# Side-chain changes in a minibinder against a GNAT family acetyltransferase

The target is a GNAT family acetyltransferase from Porphyromonadaceae.

Target sequence: MSFIELYPIPWGQEPPVHLRQIYEDAFPPEERRPWAQLFGLERCEHVAQLILSDGETVGFVVGWELPSSHYFEYLVIDPQRRGQGLGTKVLQRLGQLYDDEYPIVLEAEPAGYSPMAERRLGFYARFGLTVQPFAYRQPPYGEDLPWVDLHLLANRSLQEEDFLRIQQEIHSQVYRIPSPKQSPSDK

Starting binder sequence: MPRKFYRIIVNARVRRDGVVEDITIEAYVPAAFFSLETFERFLRLRKLDRGIESLSMTAEEIEE

In silico complex, binder last:
Amino acid sequence: MSFIELYPIPWGQEPPVHLRQIYEDAFPPEERRPWAQLFGLERCEHVAQLILSDGETVGFVVGWELPSSHYFEYLVIDPQRRGQGLGTKVLQRLGQLYDDEYPIVLEAEPAGYSPMAERRLGFYARFGLTVQPFAYRQPPYGEDLPWVDLHLLANRSLQEEDFLRIQQEIHSQVYRIPSPKQSPSDK
Amino acid sequence: MPRKFYRIIVNARVRRDGVVEDITIEAYVPAAFFSLETFERFLRLRKLDRGIESLSMTAEEIEE
Repeated sequence: MSFIELYPIPWGQEPPVHLRQIYEDAFPPEERRPWAQLFGLERCEHVAQLILSDGETVGFVVGWELPSSHYFEYLVIDPQRRGQGLGTKVLQRLGQLYDDEYPIVLEAEPAGYSPMAERRLGFYARFGLTVQPFAYRQPPYGEDLPWVDLHLLANRSLQEEDFLRIQQEIHSQVYRIPSPKQSPSDK
Repeated sequence: MPRKFYRIIVNARVRRDGVVEDITIEAYVPAAFFSLETFERFLRLRKLDRGIESLSMTAEEIEE
């Protein structure tokens, strides 16, 4: 039996402190939600969970139960615990837990951005999370930051209507920013 | 100092759309993260809060 399991983090409680450094090393400040905002922010849509491997905390995941998808904002795995297929086992467990009518969805950098971006896309593809054929942009986490061209990945092929609905839900509910289609030059 | 965990075992029989499924979950959760609130969320995320014909749950403290 695989011993990968996800377990909710108590309201207002952080995971073990060493995971903060892993998170902050993996995501520059302009591309990440501040650490304190990851835990206990949204009680019904926002879900932070430990990733447990044989009782050892090896990472955490931050997800959102959106109306049309299971959106995963962050998947953080301790790099000292990589290897031996840990990342794959974690994604397999996610797929088992969120196996319903709603797709699993996440954002990822295009392959051309860096060798690490290419490796991440390959990692997700082994799990069936594939790039959807629609232009996607991540809204900024801060007022002075630009929108970022990213891929939207999903574990099933999205029709354009589904993609647009999911995009709007991510932008409005996770990033709290209106859809780009409705942002003409407005005063 | 030995680390403390809760060994959680959940055995459930659920009925969804007339189909009966048997679900077994075992997890070792660090004691600092185990509470009624987190366990209820754990069950809800696995849809073990509805359509249940039977449910058996244990949480046993283990020292390692």

All structures and outcomes described here are computed predictions, and none has been confirmed by experiment.

## Step 1: P30→F

The predicted effect of P30→F is a large loss in affinity. In the starting design, which serves as the reference, binder P30 lies in the second strand and rests against target L52. With phenylalanine there, no reliable bound arrangement emerges. The large aromatic ring may not fit where the compact proline sits, or the strand may depend on proline's restricted backbone. The starting design remains the reference.

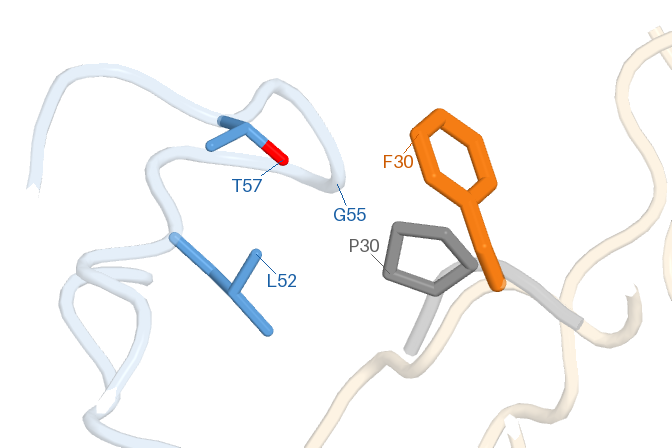
P30→F laid onto the earlier design's pose near target L52, G55 and T57, with the old side chain in gray, the new one in orange and target residues in blue. The close-ups each come from a single predicted structure, whose polar contacts are dashed; the discussion ignores those that don't recur across predictions.

## Step 2: F33→Y

Carrying F33→Y, the modelled complex appears more stable than the reference. Binder F33 sits in a loop, with its ring against target I9, P10, Q13, P15, P16 and L50. Tyrosine keeps all of these contacts except P16 and adds a hydrogen bond to the backbone of target E14. The likely advantage is that the ring still covers a largely nonpolar patch while its hydroxyl finds a polar partner at the edge. This variant becomes the reference.

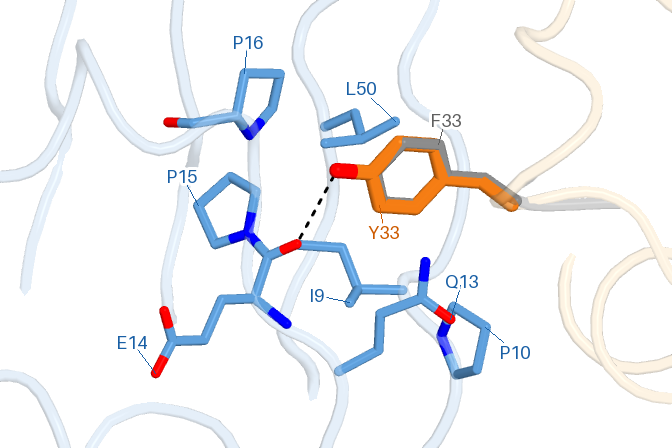
F33→Y with target I9, P10, Q13, E14, P15, P16 and L50.

## Step 3: L45→I

For L45→I, the computed binding verdict is neutral. Binder L45, on the helix, contacts target V47, whereas isoleucine meets target Q49. Elsewhere, binder T38 gains a contact with target P8, and binder A27 loses one with target E5. The two side chains are equally large and similarly hydrophobic, so the change appears to trade contacts of similar value. It is not carried forward.

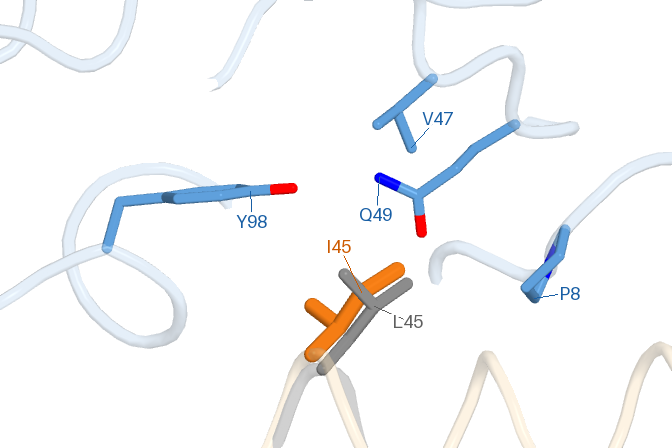
L45→I with target P8, V47, Q49 and Y98.

## Step 4: A27→Q

Binding of the A27→Q variant is predicted to be impaired. Binder position 27, in the second strand, touches target E5 with either side chain, and glutamine gains no hydrogen bond to the target. A longer polar group may be costly to accommodate without a partner, although the contacts themselves do not explain the loss. A27 is retained.

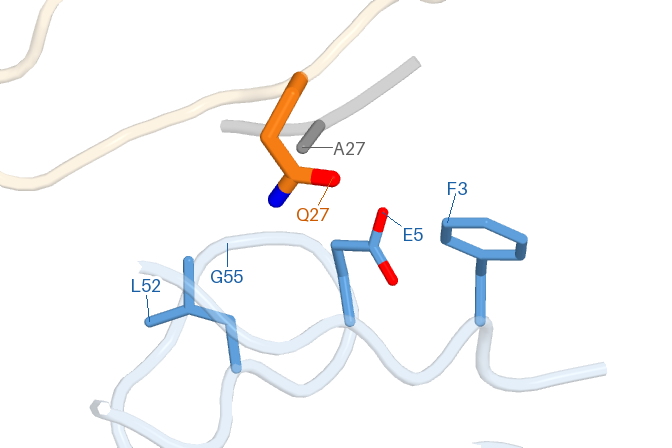
A27→Q with target F3, E5, L52 and G55.

## Step 5: F5→K/R41→K

F5→K/R41→K leaves the binder's predicted hold on the target looser than that of the reference. In the first strand, binder position 5 still touches target G55, though with a flexible charged chain in place of a flat ring. On the helix, binder R41 lies against target P8 and W11 and hydrogen bonds to the backbone of target I9, while lysine keeps only the P8 contact. Binder A27 also loses contact with target E5. This step alone cannot assign the loss to either change, and neither is kept.

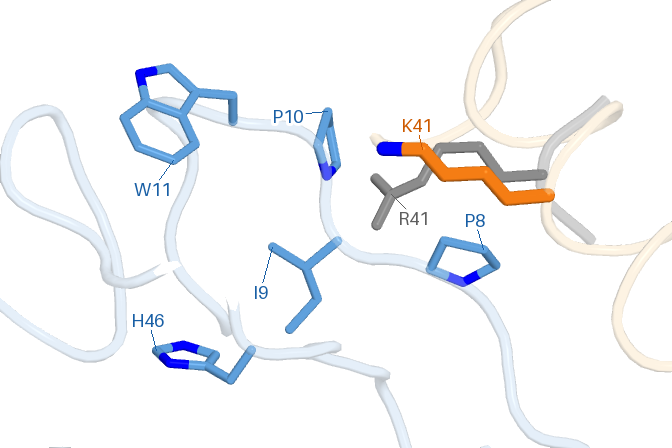
R41→K with target P8, I9, P10 and W11.

## Step 6: K47→D

Given K47→D, predicted binding drops sharply. Binder K47, in the loop after the helix, only grazes target D100 in the reference, although the two form a salt bridge in the starting design. The aspartate variant has no dependable docked structure. Placing a negative charge near target D100 plausibly turns attraction into repulsion, which could matter even where direct contact is light. K47 stays.

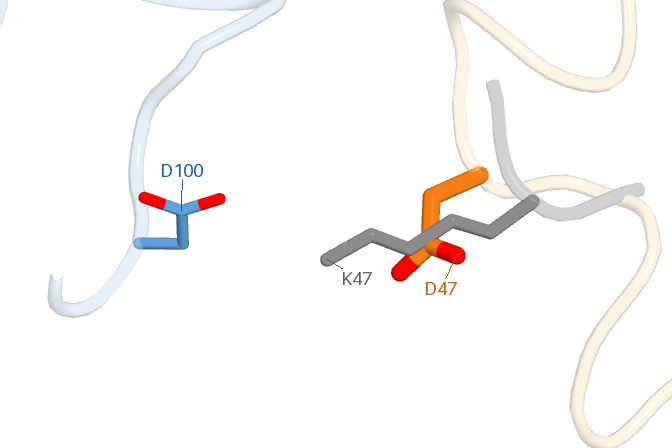
K47→D laid onto the earlier design's pose beside target D100.

## Step 7: A27→Q/R46→H

The prediction for A27→Q/R46→H is probably no real difference in affinity. Binder Q27 again touches target E5. On the helix, binder R46 forms a salt bridge with target E5, hydrogen bonds to the backbone of target L6 and contacts target L97, but it also lies near the positive charge of target R93. Histidine hydrogen bonds to E5 and keeps the L97 contact, giving up both the L6 bond and the close pairing of like charges.

Binder L45 moves from target V47 to target L97 and Y98, binder T38 gains target P8, and binder F5 loses target G55. Because A27→Q alone is unfavorable, histidine seems to offset its cost, perhaps by easing repulsion from R93. R46→H is not tested alone, and the reference is unchanged.

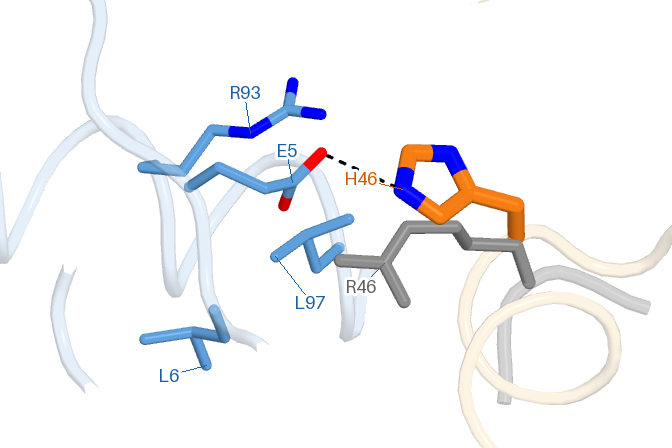
R46→H with target E5, L6, R93 and L97.

## Step 8: A27→K/L45→M

With A27→K/L45→M, the modelled complex appears far less stable than the reference. Binder A27 and L45 contact target E5 and V47, respectively, but the variant cannot be placed on the target with confidence. Lysine might in principle pair with E5, yet no such benefit is evident. Its length could be a problem, as suggested for glutamine, but the flexible methionine could also contribute. Both changes are dropped.

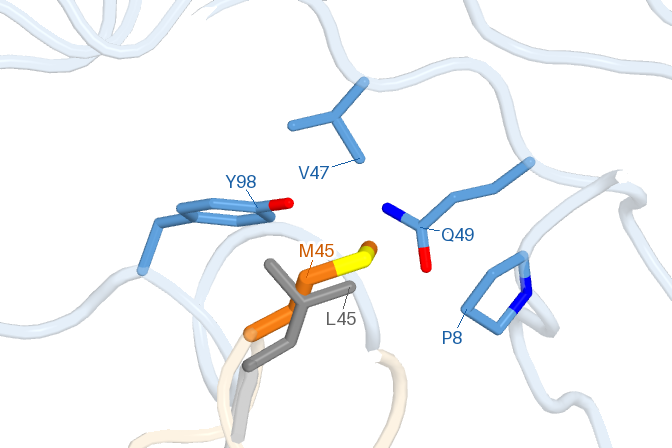
L45→M laid onto the earlier design's pose near target P8, V47, Q49 and Y98.

## Step 9: Y28→L/V29→E

For Y28→L/V29→E, the computed verdict on binding is strongly unfavorable. Both positions lie in the binder's second strand, where Y28 brushes target L52, D54 and G55, and V29 sits against target Y7. The variant yields no trustworthy complex. Glutamate puts a charge where a small hydrophobic group meets an aromatic ring, which is a plausible cause, although its effect is not separated from that of leucine. The reference stands.

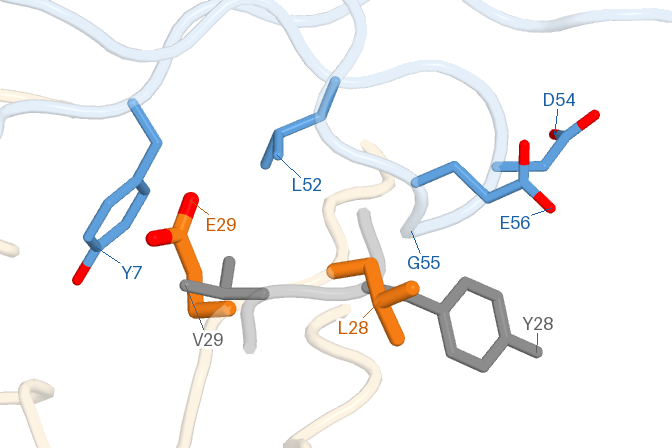
Y28→L/V29→E laid onto the earlier design's pose near target Y7, L52, D54, G55 and E56.

## Step 10: Y33→V

Modelled binding of the Y33→V variant is severely impaired. Binder Y33 covers target I9, P10, Q13, P15 and L50 and bonds to the E14 backbone, whereas valine makes no persistent contact. The binder shifts, losing the hydrogen bond from its R41 to target I9 and the contacts of its A27 and L45 with target E5 and V47. Valine is probably too short to span the patch, which suggests that the ring anchors the wider interface. Y33 is retained.

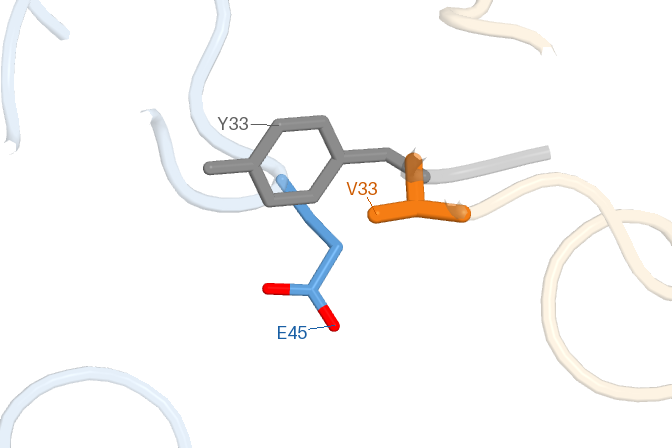
Y33→V near target E45, with the old binder laid onto the new pose.

## Step 11: M1→H/F5→Y

M1→H/F5→Y leaves the predicted grip on the target about as it was. Binder position 1 has no lasting contact with the target as either residue. Tyrosine at binder position 5 lies against target G55 just as phenylalanine does, and its hydroxyl gains no bond to the target, in contrast to the same change at position 33. Binder Y33 loses its contact with target P15 at no evident cost. The pair is not adopted.

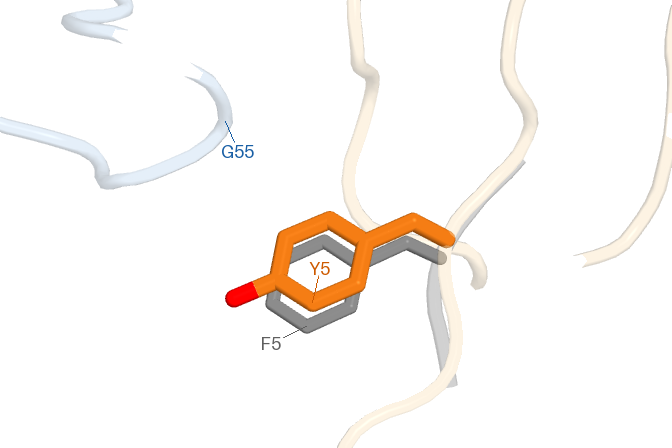
F5→Y beside target G55.

## Step 12: R41→K

With R41→K alone, computed binding stays about level. Binder K41 keeps the contact with target P8 but loses target W11 and the hydrogen bond to the I9 backbone, while binder T38 gains a contact with P8. The extra interactions of arginine therefore seem dispensable when a long, positive side chain remains. This also points to F5→K, alone or in combination, as the source of the loss in step 5. The reference keeps R41.

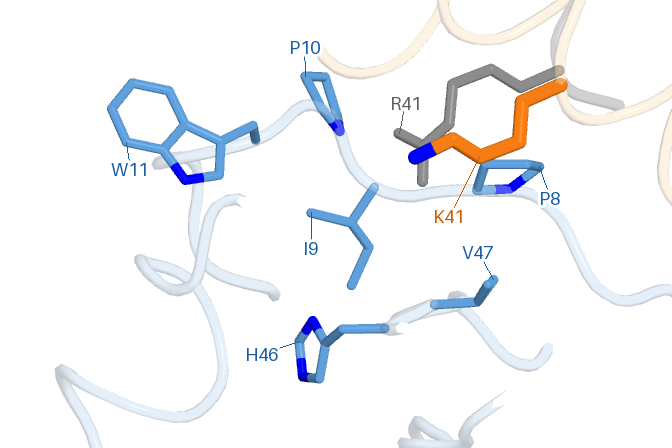
R41→K with target P8, I9, P10, W11 and V47.

## Step 13: Y33→N/F34→N

The expected result of Y33→N/F34→N is a large loss in affinity. These changes remove neighboring rings from the binder loop: Y33, which covers the patch around target I9 and P10, and F34, which only skims target Y7. No convincing bound structure results. Asparagine can form hydrogen bonds but lacks the reach and nonpolar surface of either ring. Losing Y33 could be sufficient, given step 10, though F34→N may add to the damage. Neither change is kept.

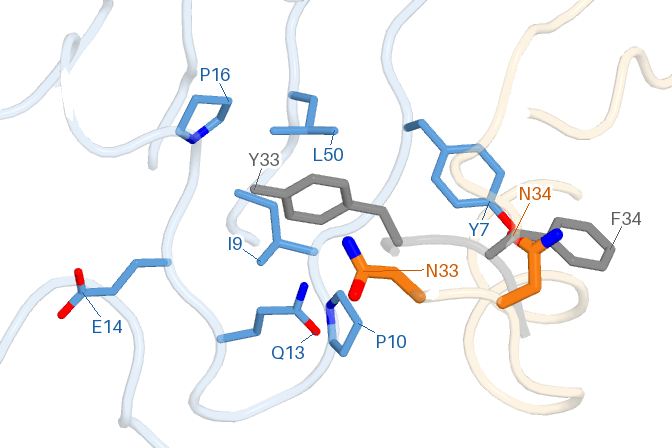
Y33→N/F34→N laid onto the earlier design's pose near target Y7, I9, P10, Q13, E14 and L50.

## Step 14: V29→W

Carrying V29→W, the predicted complex appears less stable than the reference. Tryptophan keeps the contact that binder V29 makes with target Y7. Binder Y28 gains a backbone hydrogen bond to that residue, binder P30 also touches it, and binder T38 gains target P8. However, T38 loses both its hydrogen bond and its packing with target Y7, and binder A27 loses target E5. The bulky indole seems to rearrange the surroundings of Y7, with the new contacts failing to repay those lost. V29 stays.

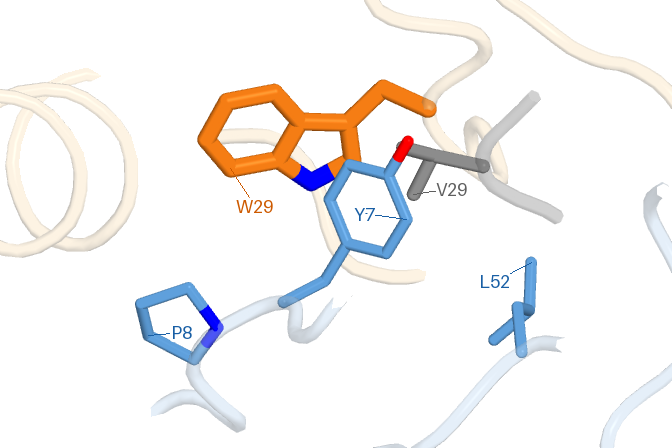
V29→W with target Y7, P8 and L52.

## Step 15: F34→Y/K47→R

The modelled binding verdict on F34→Y/K47→R is strongly unfavorable. Binder position 34 remains in marginal contact with target Y7. Binder R47 keeps the positive charge and lightly touches target D99 as well as D100, while binder A27 loses target E5. These small differences do not explain so large a decline, and neither change can be singled out. Both are discarded.

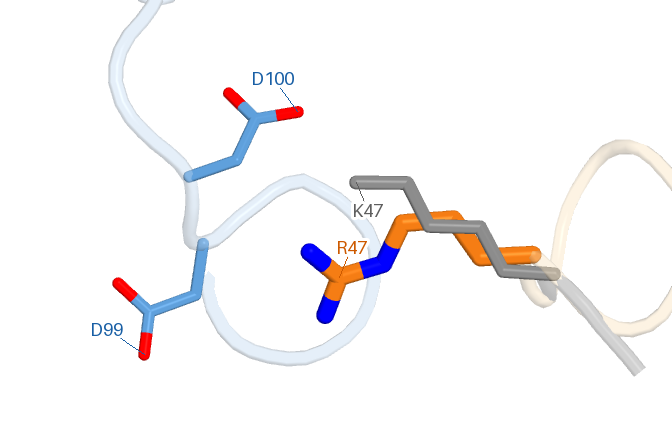
K47→R with target D99 and D100.

## Step 16: Y28→K/L45→I

Predicted binding of the Y28→K/L45→I variant is improved. Binder Y28 only brushes target L52, D54 and G55, whereas lysine settles against G55. Binder position 45 moves from target V47 to target Y98. Binder T38 gains target P8, binder A27 loses target E5, and binder E64 comes close to the like charge of target E56.

Since L45→I alone is neutral, the gain probably comes from Y28→K or from the combination. A positive side chain may suit the target loop flanked by acidic D54 and E56, although K28 forms no salt bridge in the model. This variant becomes the reference.

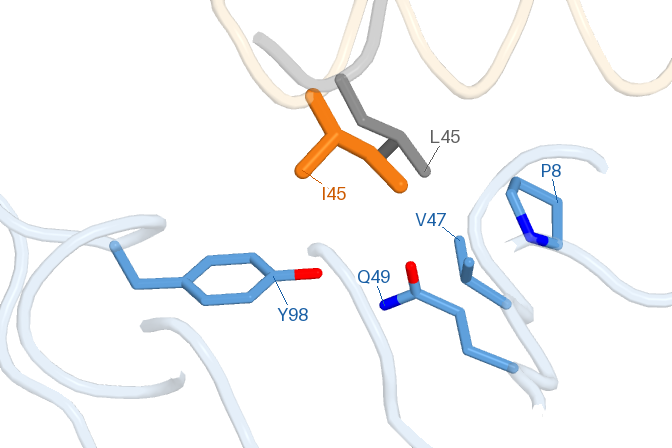
L45→I with target P8, V47, Q49 and Y98.

## Step 17: Y33→I/F42→Q

Y33→I/F42→Q leaves the computed hold on the target much looser. In the reference, binder Y33 covers target I9, P10, P15 and L50 and bonds to the E14 backbone, while F42, on the binder helix, lies across target E5, Y7 and P8. Neither replacement maintains contact, and the binder adopts a different pose. Removing both rings probably strips away much of the surface that fits this site, though their individual shares are unresolved. The reference is unchanged.

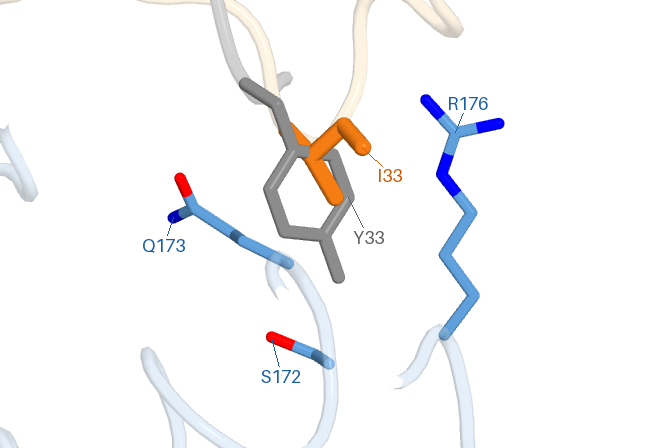
Y33→I near target S172, Q173 and R176, with the old binder laid onto the new pose.

## Step 18: A27→G/Y33→F

Given A27→G/Y33→F, predicted binding falls steeply. Binder A27 makes only slight contact with target E5 in the reference, and Y33 supplies the hydrogen bond to target E14. The variant has no well-defined position on the target. Phenylalanine cannot make that bond, but it supports a bound pose in the starting design, so the missing hydroxyl is unlikely to be the whole explanation. Glycine may also destabilize the binder's second strand. Neither change is adopted.

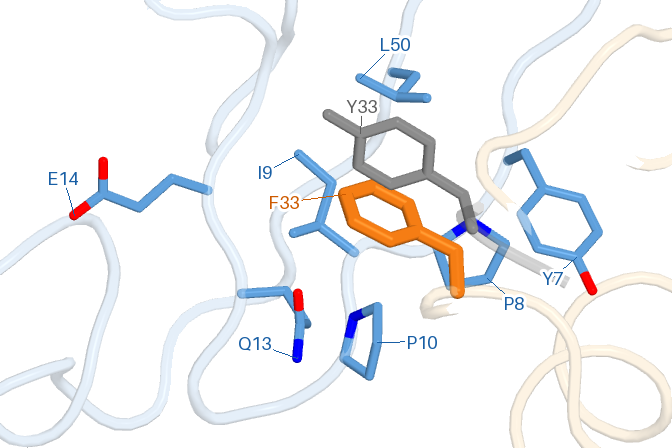
Y33→F near target Y7, P8, I9, P10, Q13, E14 and L50.

## Final design

The best design is the reference from step 16, which carries Y28→K/F33→Y/L45→I. Its interface is modelled with confidence, and it is predicted to bind far better than the starting design.

Final binder sequence: MPRKFYRIIVNARVRRDGVVEDITIEAKVPAAYFSLETFERFLRIRKLDRGIESLSMTAEEIEE

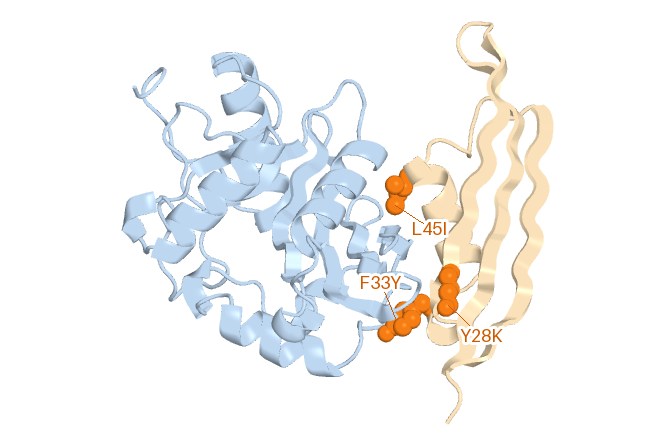
The whole final complex, with the target in pale blue, the binder in pale orange and the side chains that differ from the start as orange spheres.

## What the predictions favor at this target

The predictions favor a binder that covers target Y7 through P15 and the neighboring L50 and L52. Binder position 33 needs an aromatic ring, preferably tyrosine, which also reaches the target E14 backbone. Target Y7 is held by binder V29 and F42 and by hydrogen bonds from T38 and the F39 backbone. Compact side chains fare best at binder positions 27, 29 and 30, namely alanine, valine and proline.

Around this core, the favored design places positive charges near acidic target residues: binder R3 pairs with E56, R46 with E5 and K47 with D100, while K28 lies beside the D54–E56 loop. There is some latitude for arginine or lysine at binder position 41, leucine or isoleucine at 45, and phenylalanine or tyrosine at 5.

The predictions argue against removing the ring at binder position 33, adding bulk at 29 or 30, and placing an acid at 47. Longer side chains at 27 show no benefit, and glycine at 27, glutamate at 29 and glutamine at 42 are suspect, although each appears only alongside another change.